Changing a nanobody against the bacterial serine-protein kinase RsbW

Target, RsbW (possibly a single domain of it): MKDEIIVPAIFENLSVIAEFLQEKIKQEHLASRKAWELLLVTDEICSHIIQFRKYDKTIDKLKIIWKAFPDMVEIIIETNGIPFNPLELNSPEDKKEEEEESLGGMGIHLVKKMVDEIKYIRTNNSNILRLKKYRRSVRNKYDK

Starting nanobody (VHH), the binder: EVQLVESGGGLVQAGGSLRLSCVASGIDLKKKRHAWYRQPPGNERDWVATIFHDMTPEADSVKGRFTVSRDNAKNTLYLQMNSLEPEDTATYYCWDKFERIWGQGTLVTVSS

Predicted complex (target, then binder):
């Protein structure tokens, strides 16, 4: 079973990414809350990257990498294109879309709270987002 | 043409139950992210619960009382609301992540 998947950066492939991650998460026996948090975080970030294609058409694929360690799991989201941090609201249109998604109960600011560590890296002409979730519980809004 | 249409709202006494429906057309609900939101009178929309593949996380304020489900054959999302409280009074909306659309809403009023 592969530890990575590459898909065209289109909304229709969000379900393919989710199925890939669901299989990996299932193998790790994570608590169901941690599982859905990882799936929602990844879906929201990938959605934001796909939306950004209206500003940079050279983004054509999403690479999702899964890594499991004894104390945590890591998801890496990698794209090509111009420097773009999907965690930031960089244009008036981003801010308008964040307002609409906040009405949907999920915006980038809420997504950041669902993982234990999240870091943007620009290197080798790629945009790389690293998500980490520890196997030991760190309380989040759904545990309180 | 993509549409979400909520129904099933109404007046109910505290402690009662209602089931809301959200019928989708022009999109396939299967395996996609959908959510229920509510807007209490004079307030902002609040997240209620989400369905995403096999997972149905819910807001703390409704935990254990509301259940989201989906009938793929009918292309319909449901919200089963039990043990209703006056604070649950709101217009309830379904939302589709993929198309970024909202339904028109259905009003739920919970009386004392």
């Amino acid at each position: 079973m592969k530890d990575e998947i590459i898909v065209p950066a289109i909304f229709e492939n969000l379900s393919v990414i989710a199925e890939f991650l669901q299989e990996k998460i299932k193998q790790e026996h994570l608590a169901s809350r941690k599982a859905w948090e990882l799936l929602l975080v990844t879906d929201e970030i990938c959605s934001h990257i796909i939306q950004f294609r209206k500003y940079d058409k050279t983004i054509d694929k999403l690479k999702i990498i899964w890594k499991a360690f004894p104390d945590m799991v890591e998801i890496i989201i990698e794209t090509n294109g111009i420097p773009f941090n999907p965690l930031e609201l960089n244009s008036p249109e981003d801010k308008k879309e964040e307002e609409e998604e906040s009405l949907g109960g999920m915006g980038i600011h809420l997504v950041k709270k669902m993982v234990d560590e999240i870091k943007y890296i620009r290197t080798n002409n790629s945009n790389i987002l690293r998500l980490k979730k520890y196997r030991r519980s760190v309380r989040n809004k759904y545990d309180k | 043409e993509v549409q979400l249409v909520e129904s099933g709202g109404g007046l109910v006494q505290a402690g009662g139950s209602l089931r809301l429906s959200c019928v989708a057309s022009g999109i396939d609900l299967k395996k996609k992210r959908h959510a229920w939101y509510r807007q209490p009178p004079g307030n902002e929309r609040d997240w209620v619960a989400t369905i995403f593949h096999d997972m149905t996380p819910e807001a703390d304020s409704v935990k254990g009382r509301f259940t989201v489900s989906r009938d793929n054959a009918k292309n319909t999302l449901y919200l089963q609301m039990n043990s209703l409280e006056p604070e649950d009074t709101a217009t309830y909306y379904c939302w589709d992540k993929f198309e970024r659309i909202w339904g028109q809403g259905t009003l739920v009023t919970v009386s004392s």

The site on RsbW is mostly helical. It combines nonpolar side chains (F11, L14, A18, W36, L39, L40, L103, M106), polar ones (S15, Q22, S47, H48, Q51) and many acids, among them D43, E44 and a run from E93 to E101. Numbering is sequential along each chain and follows no antibody scheme.

Nothing here has been assayed: all structures and effects on binding are model predictions. Each mutant is made from the running best and compared with it. At first that is the starting nanobody, which the model cannot place on the target with confidence.

Mutant 1. The change is F to S at position 98, in CDR3, where the unsettled starting pose leaves no contacts to assign. The mutant scores about level with the start, which remains the running best. S98 finds no lasting partner on RsbW, so a small polar side chain appears to offer nothing here.

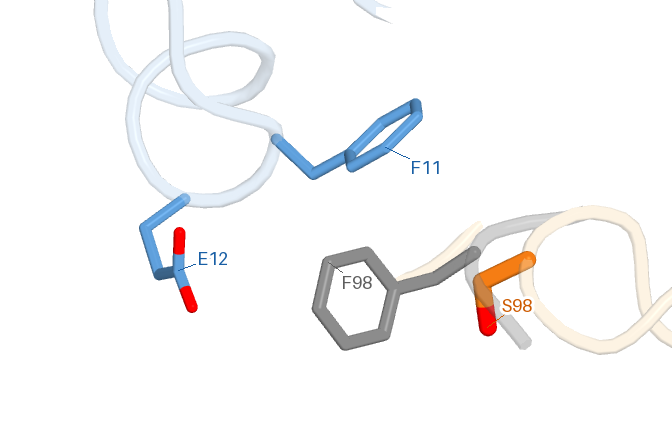
F to S at position 98 near target F11 and E12, with the old side chain gray, the new one orange and target residues blue, as in all the close-ups. Here and below, any dashes link polar atoms that lie close in one sampled model; the text counts only contacts that most of the models share.

Mutant 2. The same unplaced residue is changed again, F to Y at position 98. This comes out far ahead in the prediction and becomes the running best. Y98 lies against target F11, L14, D43 and S47, hydrogen-bonds to D43 and makes a backbone hydrogen bond with Q51. Tyrosine probably suits this mixed surface by pairing a ring for the nonpolar residues with a donor for the acid. Phenylalanine has only the ring, and serine only the hydroxyl.

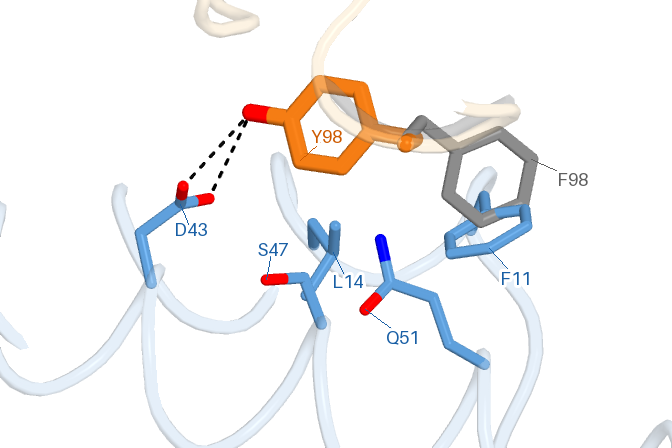
F to Y at position 98, with the old binder laid onto the new pose, beside target F11, L14, D43, S47 and Q51.

Mutant 3. Next comes E to Y at position 99, a CDR3 residue that rests on target F11. The change is predicted to be advantageous and is carried forward. Y99 also rests on F11. In the binder's framework, Y37 gains contact with target E100, while R45 loses its salt bridge to that acid. A ring is plausibly a better neighbor for F11 than a carboxylate, and shedding a negative charge may help at an acidic site.

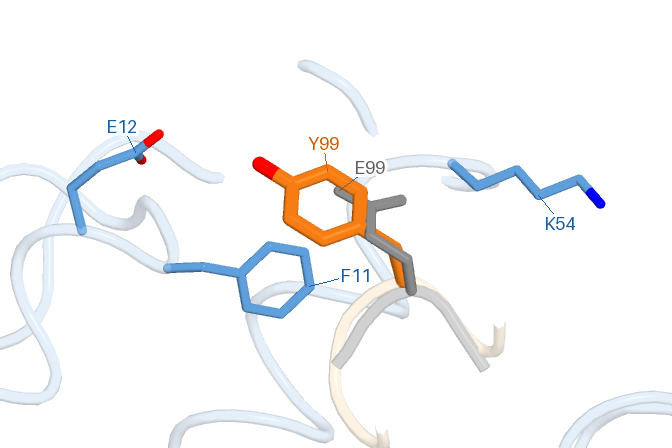
E to Y at position 99, with target F11, E12 and K54.

Mutant 4. The change is K to R at position 97. This CDR3 lysine forms salt bridges with target E44, E97 and E101, and a backbone hydrogen bond with Q51. The mutant scores below the running best, so lysine stays. R97 keeps those bonds, presses against E97 and adds a hydrogen bond to H48. However, binder R33 loses its salt bridge to target E101, and binder F52 its backbone hydrogen bond with target W36. The bulkier arginine may gain its contacts by unsettling others.

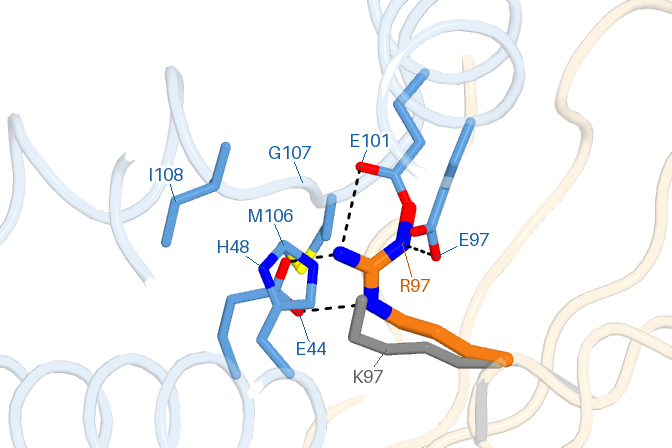
K to R at position 97, among target E44, H48, E97, E101, M106, G107 and I108.

Mutant 5. Y to A at position 99 replaces the ring that rests on target F11. The prediction puts this far behind, and tyrosine is retained. A99 has no stable contact. Binder K31, K32 and R33 lose their bonds to target Q22, the F11 backbone and E101 respectively, although binder H53 now meets target A18 and binder M55 meets L39. Alanine has no negative charge either, so the benefit of tyrosine likely depends on reaching F11, which may steady the whole pose.

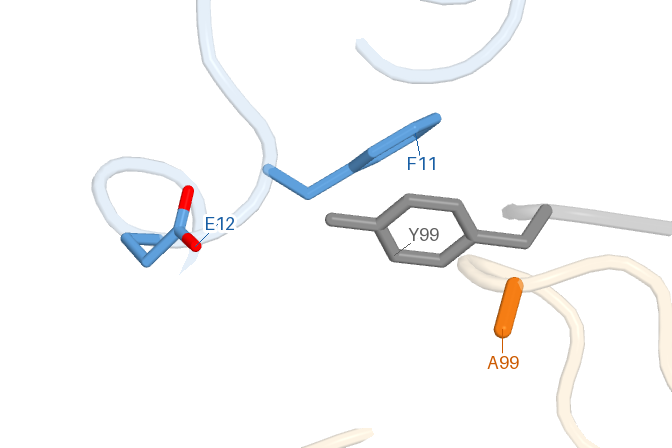
Y to A at position 99, next to target F11 and E12.

Mutant 6. The change is R to N at position 100. This CDR3 arginine hydrogen-bonds to target Q51, lies along Q51, E93 and E97, and forms salt bridges with D94 and E97. The mutant comes out behind in the prediction and is dropped. N100 only grazes E97. Short and neutral, asparagine seems to lack both the reach and the charge for this acidic stretch.

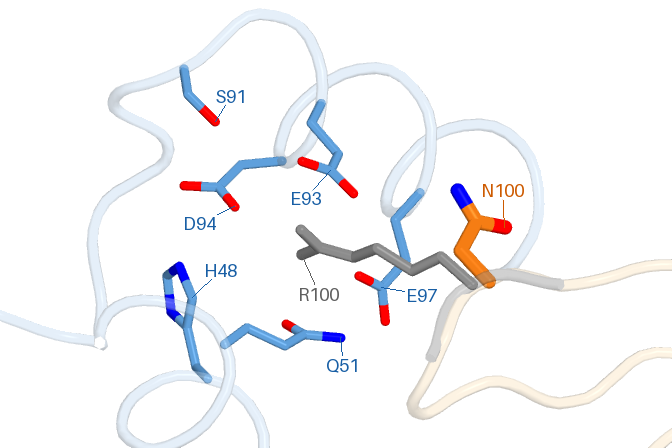
R to N at position 100, with target H48, Q51, S91, E93, D94 and E97.

Mutant 7. The changes come together: D to G at position 28 and K to F at position 31 in CDR1, with T to V at position 50 and M to Q at position 55 in CDR2. D28 has no regular partner, K31 lies against target E19 in a salt bridge and hydrogen-bonds to Q22, T50 contacts M106, and M55 contacts W36. The combination scores above the running best and replaces it. F31 spreads over target S15, A18 and E19, V50 only brushes M106, Q55 stays on W36, and G28 remains out of contact. Binder K32 loses its hydrogen bond to the target F11 backbone. A ring covering the helix face could explain the gain, as could losing an acid, but no single change can be credited.

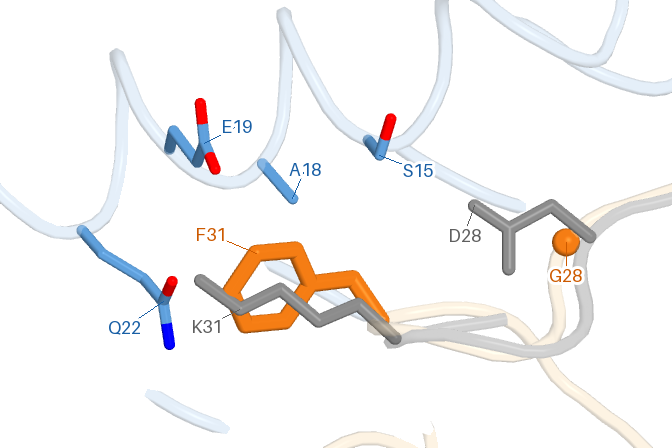
K to F at position 31 and D to G at position 28, with target S15, A18, E19 and Q22.

Mutant 8. This combines G to S at position 26, Y to W at position 98, Y to F at position 99 and R to K at position 100. G26, in CDR1, just skims target E12. Y98 occupies the surface from F11 to S47, Y99 rests on F11, and R100 engages Q51, E93, D94 and E97. The set is predicted to be severely damaging and is discarded. S26 has no stable contact, W98 keeps the D43 bond but trades S47 and Q51 for S15, and F99 stays on F11. K100 pairs with E97 and E101, giving up D94 and the Q51 hydrogen bond. Binder Q55 gains hydrogen bonds to target S32, but binder R33, W47 and K97 lose interactions with target E101, L103 and Q51 respectively. This mutant alone cannot show which change is responsible.

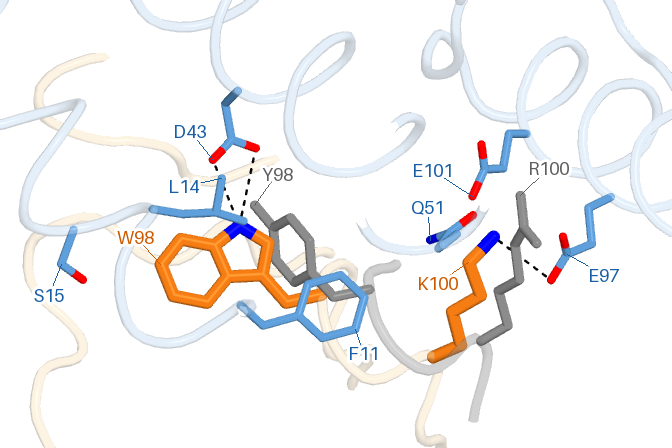
Y to W at position 98 and R to K at position 100, with target F11, L14, S15, D43, Q51, E97 and E101.

Mutant 9. G to S at position 26 is now made alone, at the glycine that skims target E12. It scores far below the running best, and glycine stays. S26 has no lasting contact, and binder F31 comes away from target S15, A18 and E19. Binder K32 gains a hydrogen bond to S15, and binder K97 sits closer to target E97. Glycine may permit a CDR1 backbone shape that holds F31 in place. This change could be enough to explain mutant 8, leaving its other changes unjudged.

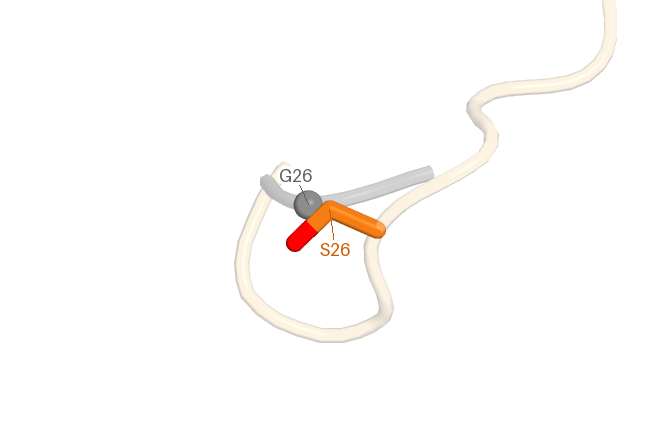
G to S at position 26, with the old binder laid onto the new pose and no target residue near enough to draw.

Mutant 10. R to N at position 100 is tried in the current running best, where the arginine still engages target Q51, E93, D94 and E97. The mutant falls far behind in the prediction and is set aside. N100 holds no contact, and binder R33, P57 and K97 lose interactions with target E101, W36 and Q51 respectively. Binder R33 now meets target M106, and binder F31 reaches Q22. Together with mutant 6, this suggests that the arginine anchors CDR3 to the acids.

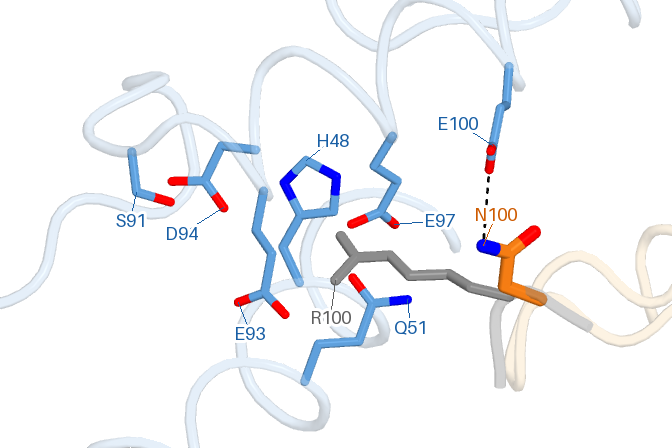
R to N at position 100, with target H48, Q51, S91, E93, D94, E97 and E100.

Mutant 11. The change is F to L at position 52. This CDR2 residue sits against target W36, L39, L40 and D43, and makes a backbone hydrogen bond with W36. Leucine is predicted to be highly damaging and is not kept. L52 retains L39, L40 and D43 but loses W36 entirely, while binder F31 leaves target A18 and binder H53 leaves Q22. Being nonpolar is apparently not enough; spanning this patch seems to take a broad, flat ring.

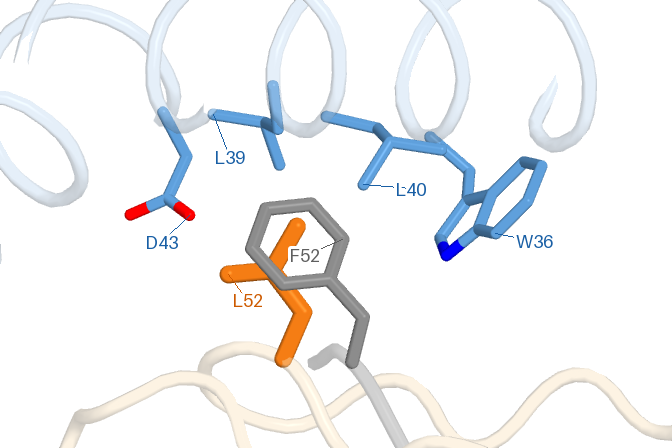
F to L at position 52, against target W36, L39, L40 and D43.

Mutant 12. F to K at position 52 replaces the same ring on target W36, L39, L40 and D43. It scores far below the running best, so phenylalanine remains. K52 keeps W36 and L40 and hydrogen-bonds to the target G105 backbone, but loses L39 and D43. Binder R33, H53 and P57 lose interactions with target E101, Q22 and W36 respectively, despite some new contacts from binder R33, W95 and R100. Like leucine, lysine covers only part of the patch, and its charge probably fits poorly among nonpolar residues.

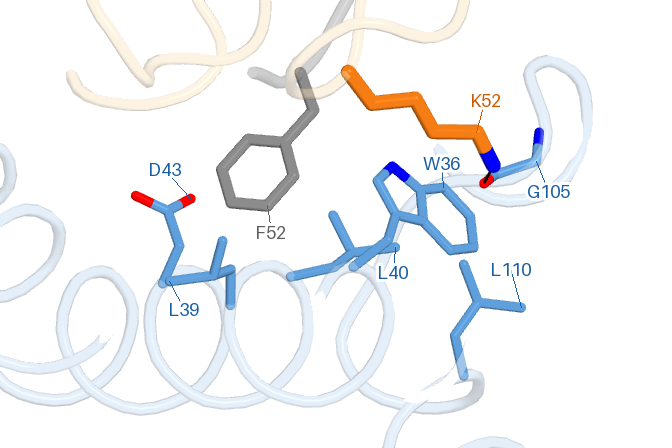
F to K at position 52, with target W36, L39, L40, D43, G105 and L110.

Mutant 13. The change is R to K at position 33 of the binder, in CDR1. The arginine lies on target L40 and forms salt bridges with D43, E44 and E101. This comes out far behind in the prediction, and arginine is retained. K33 still pairs with E44 and E101 but loses D43 and L40. The charge is unchanged, so the likely difference is arginine's wide, flat guanidinium group, which can serve several acids at once.

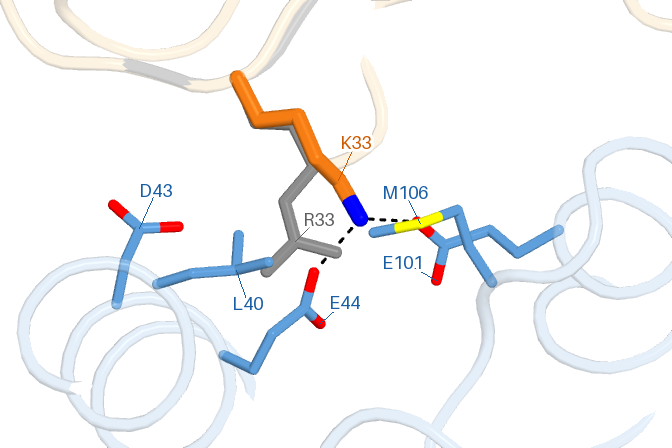
R to K at position 33 of the binder, with target L40, D43, E44, E101 and M106.

Mutant 14. This combines F to G at position 52, Y to L at position 98, Y to R at position 99 and R to Y at position 100. The old residues contact, in order, the target's W36 patch, its surface from F11 to S47, F11 itself, and Q51 with the acids near E97. The set is predicted to be severely damaging and is dropped. The model can no longer settle on a binding pose, so there are no new contacts to read. Replacing several anchors at once is a plausible cause, but their shares cannot be separated.

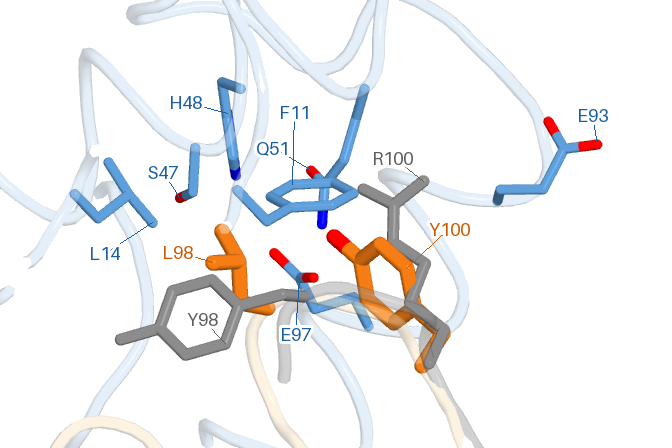
R to Y at position 100 and Y to L at position 98, with the mutant laid onto the earlier design's pose, beside target F11, L14, S47, H48, Q51, E93 and E97.

Mutant 15. The change is Q to F at position 55, where glutamine leans on target W36. The mutant scores far below the running best, and glutamine stays. F55 also contacts W36, but binder F52 loses its backbone hydrogen bond there, binder P57 comes off W36, and binder K97 loses its salt bridge to target E101. A rigid ring may crowd a spot that accommodates flexible glutamine or methionine.

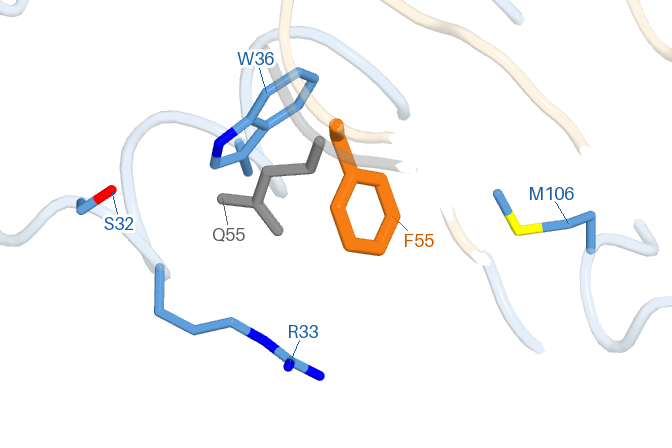
Q to F at position 55, with target S32, R33, W36 and M106.

The best design overall is mutant 7, which has a confidently modelled interface and comes out far ahead of the start in the prediction. It carries G28, F31, V50, Q55, Y98 and Y99.

Final nanobody: EVQLVESGGGLVQAGGSLRLSCVASGIGLKFKRHAWYRQPPGNERDWVAVIFHDQTPEADSVKGRFTVSRDNAKNTLYLQMNSLEPEDTATYYCWDKYYRIWGQGTLVTVSS

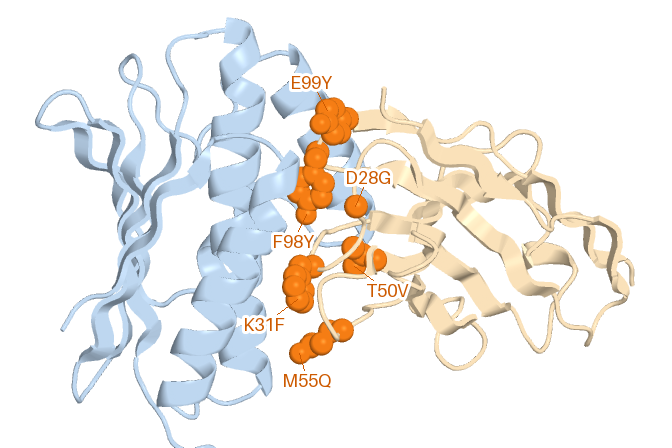
The whole final complex, with the target pale blue, the binder pale orange and the side chains that differ from the start as orange spheres.

Against RsbW, the predictions favor aromatic rings on the nonpolar patches and well-fitted positive charges on the acids. The binder's key rings are Y98, which joins packing on target F11 and L14 to a bond with D43; Y99, on F11; and F52, across W36, L39 and L40. The favored charges are arginine at binder position 33 for target D43, E44 and E101, lysine at 97 for E44, E97 and E101, and arginine at 100 for D94 and E97. Binder F31, H53, P57 and W95, with framework Y37, W47 and W102, complete the modelled interface, though their separate contributions are untested.

The predictions favor keeping glycine at binder position 26 and a flexible side chain at 55. They argue against swapping lysine and arginine at 33 or 97, shortening the side chain at 99 or 100, losing either the ring or the hydroxyl at 98, removing the ring at 52, and adding one at 55.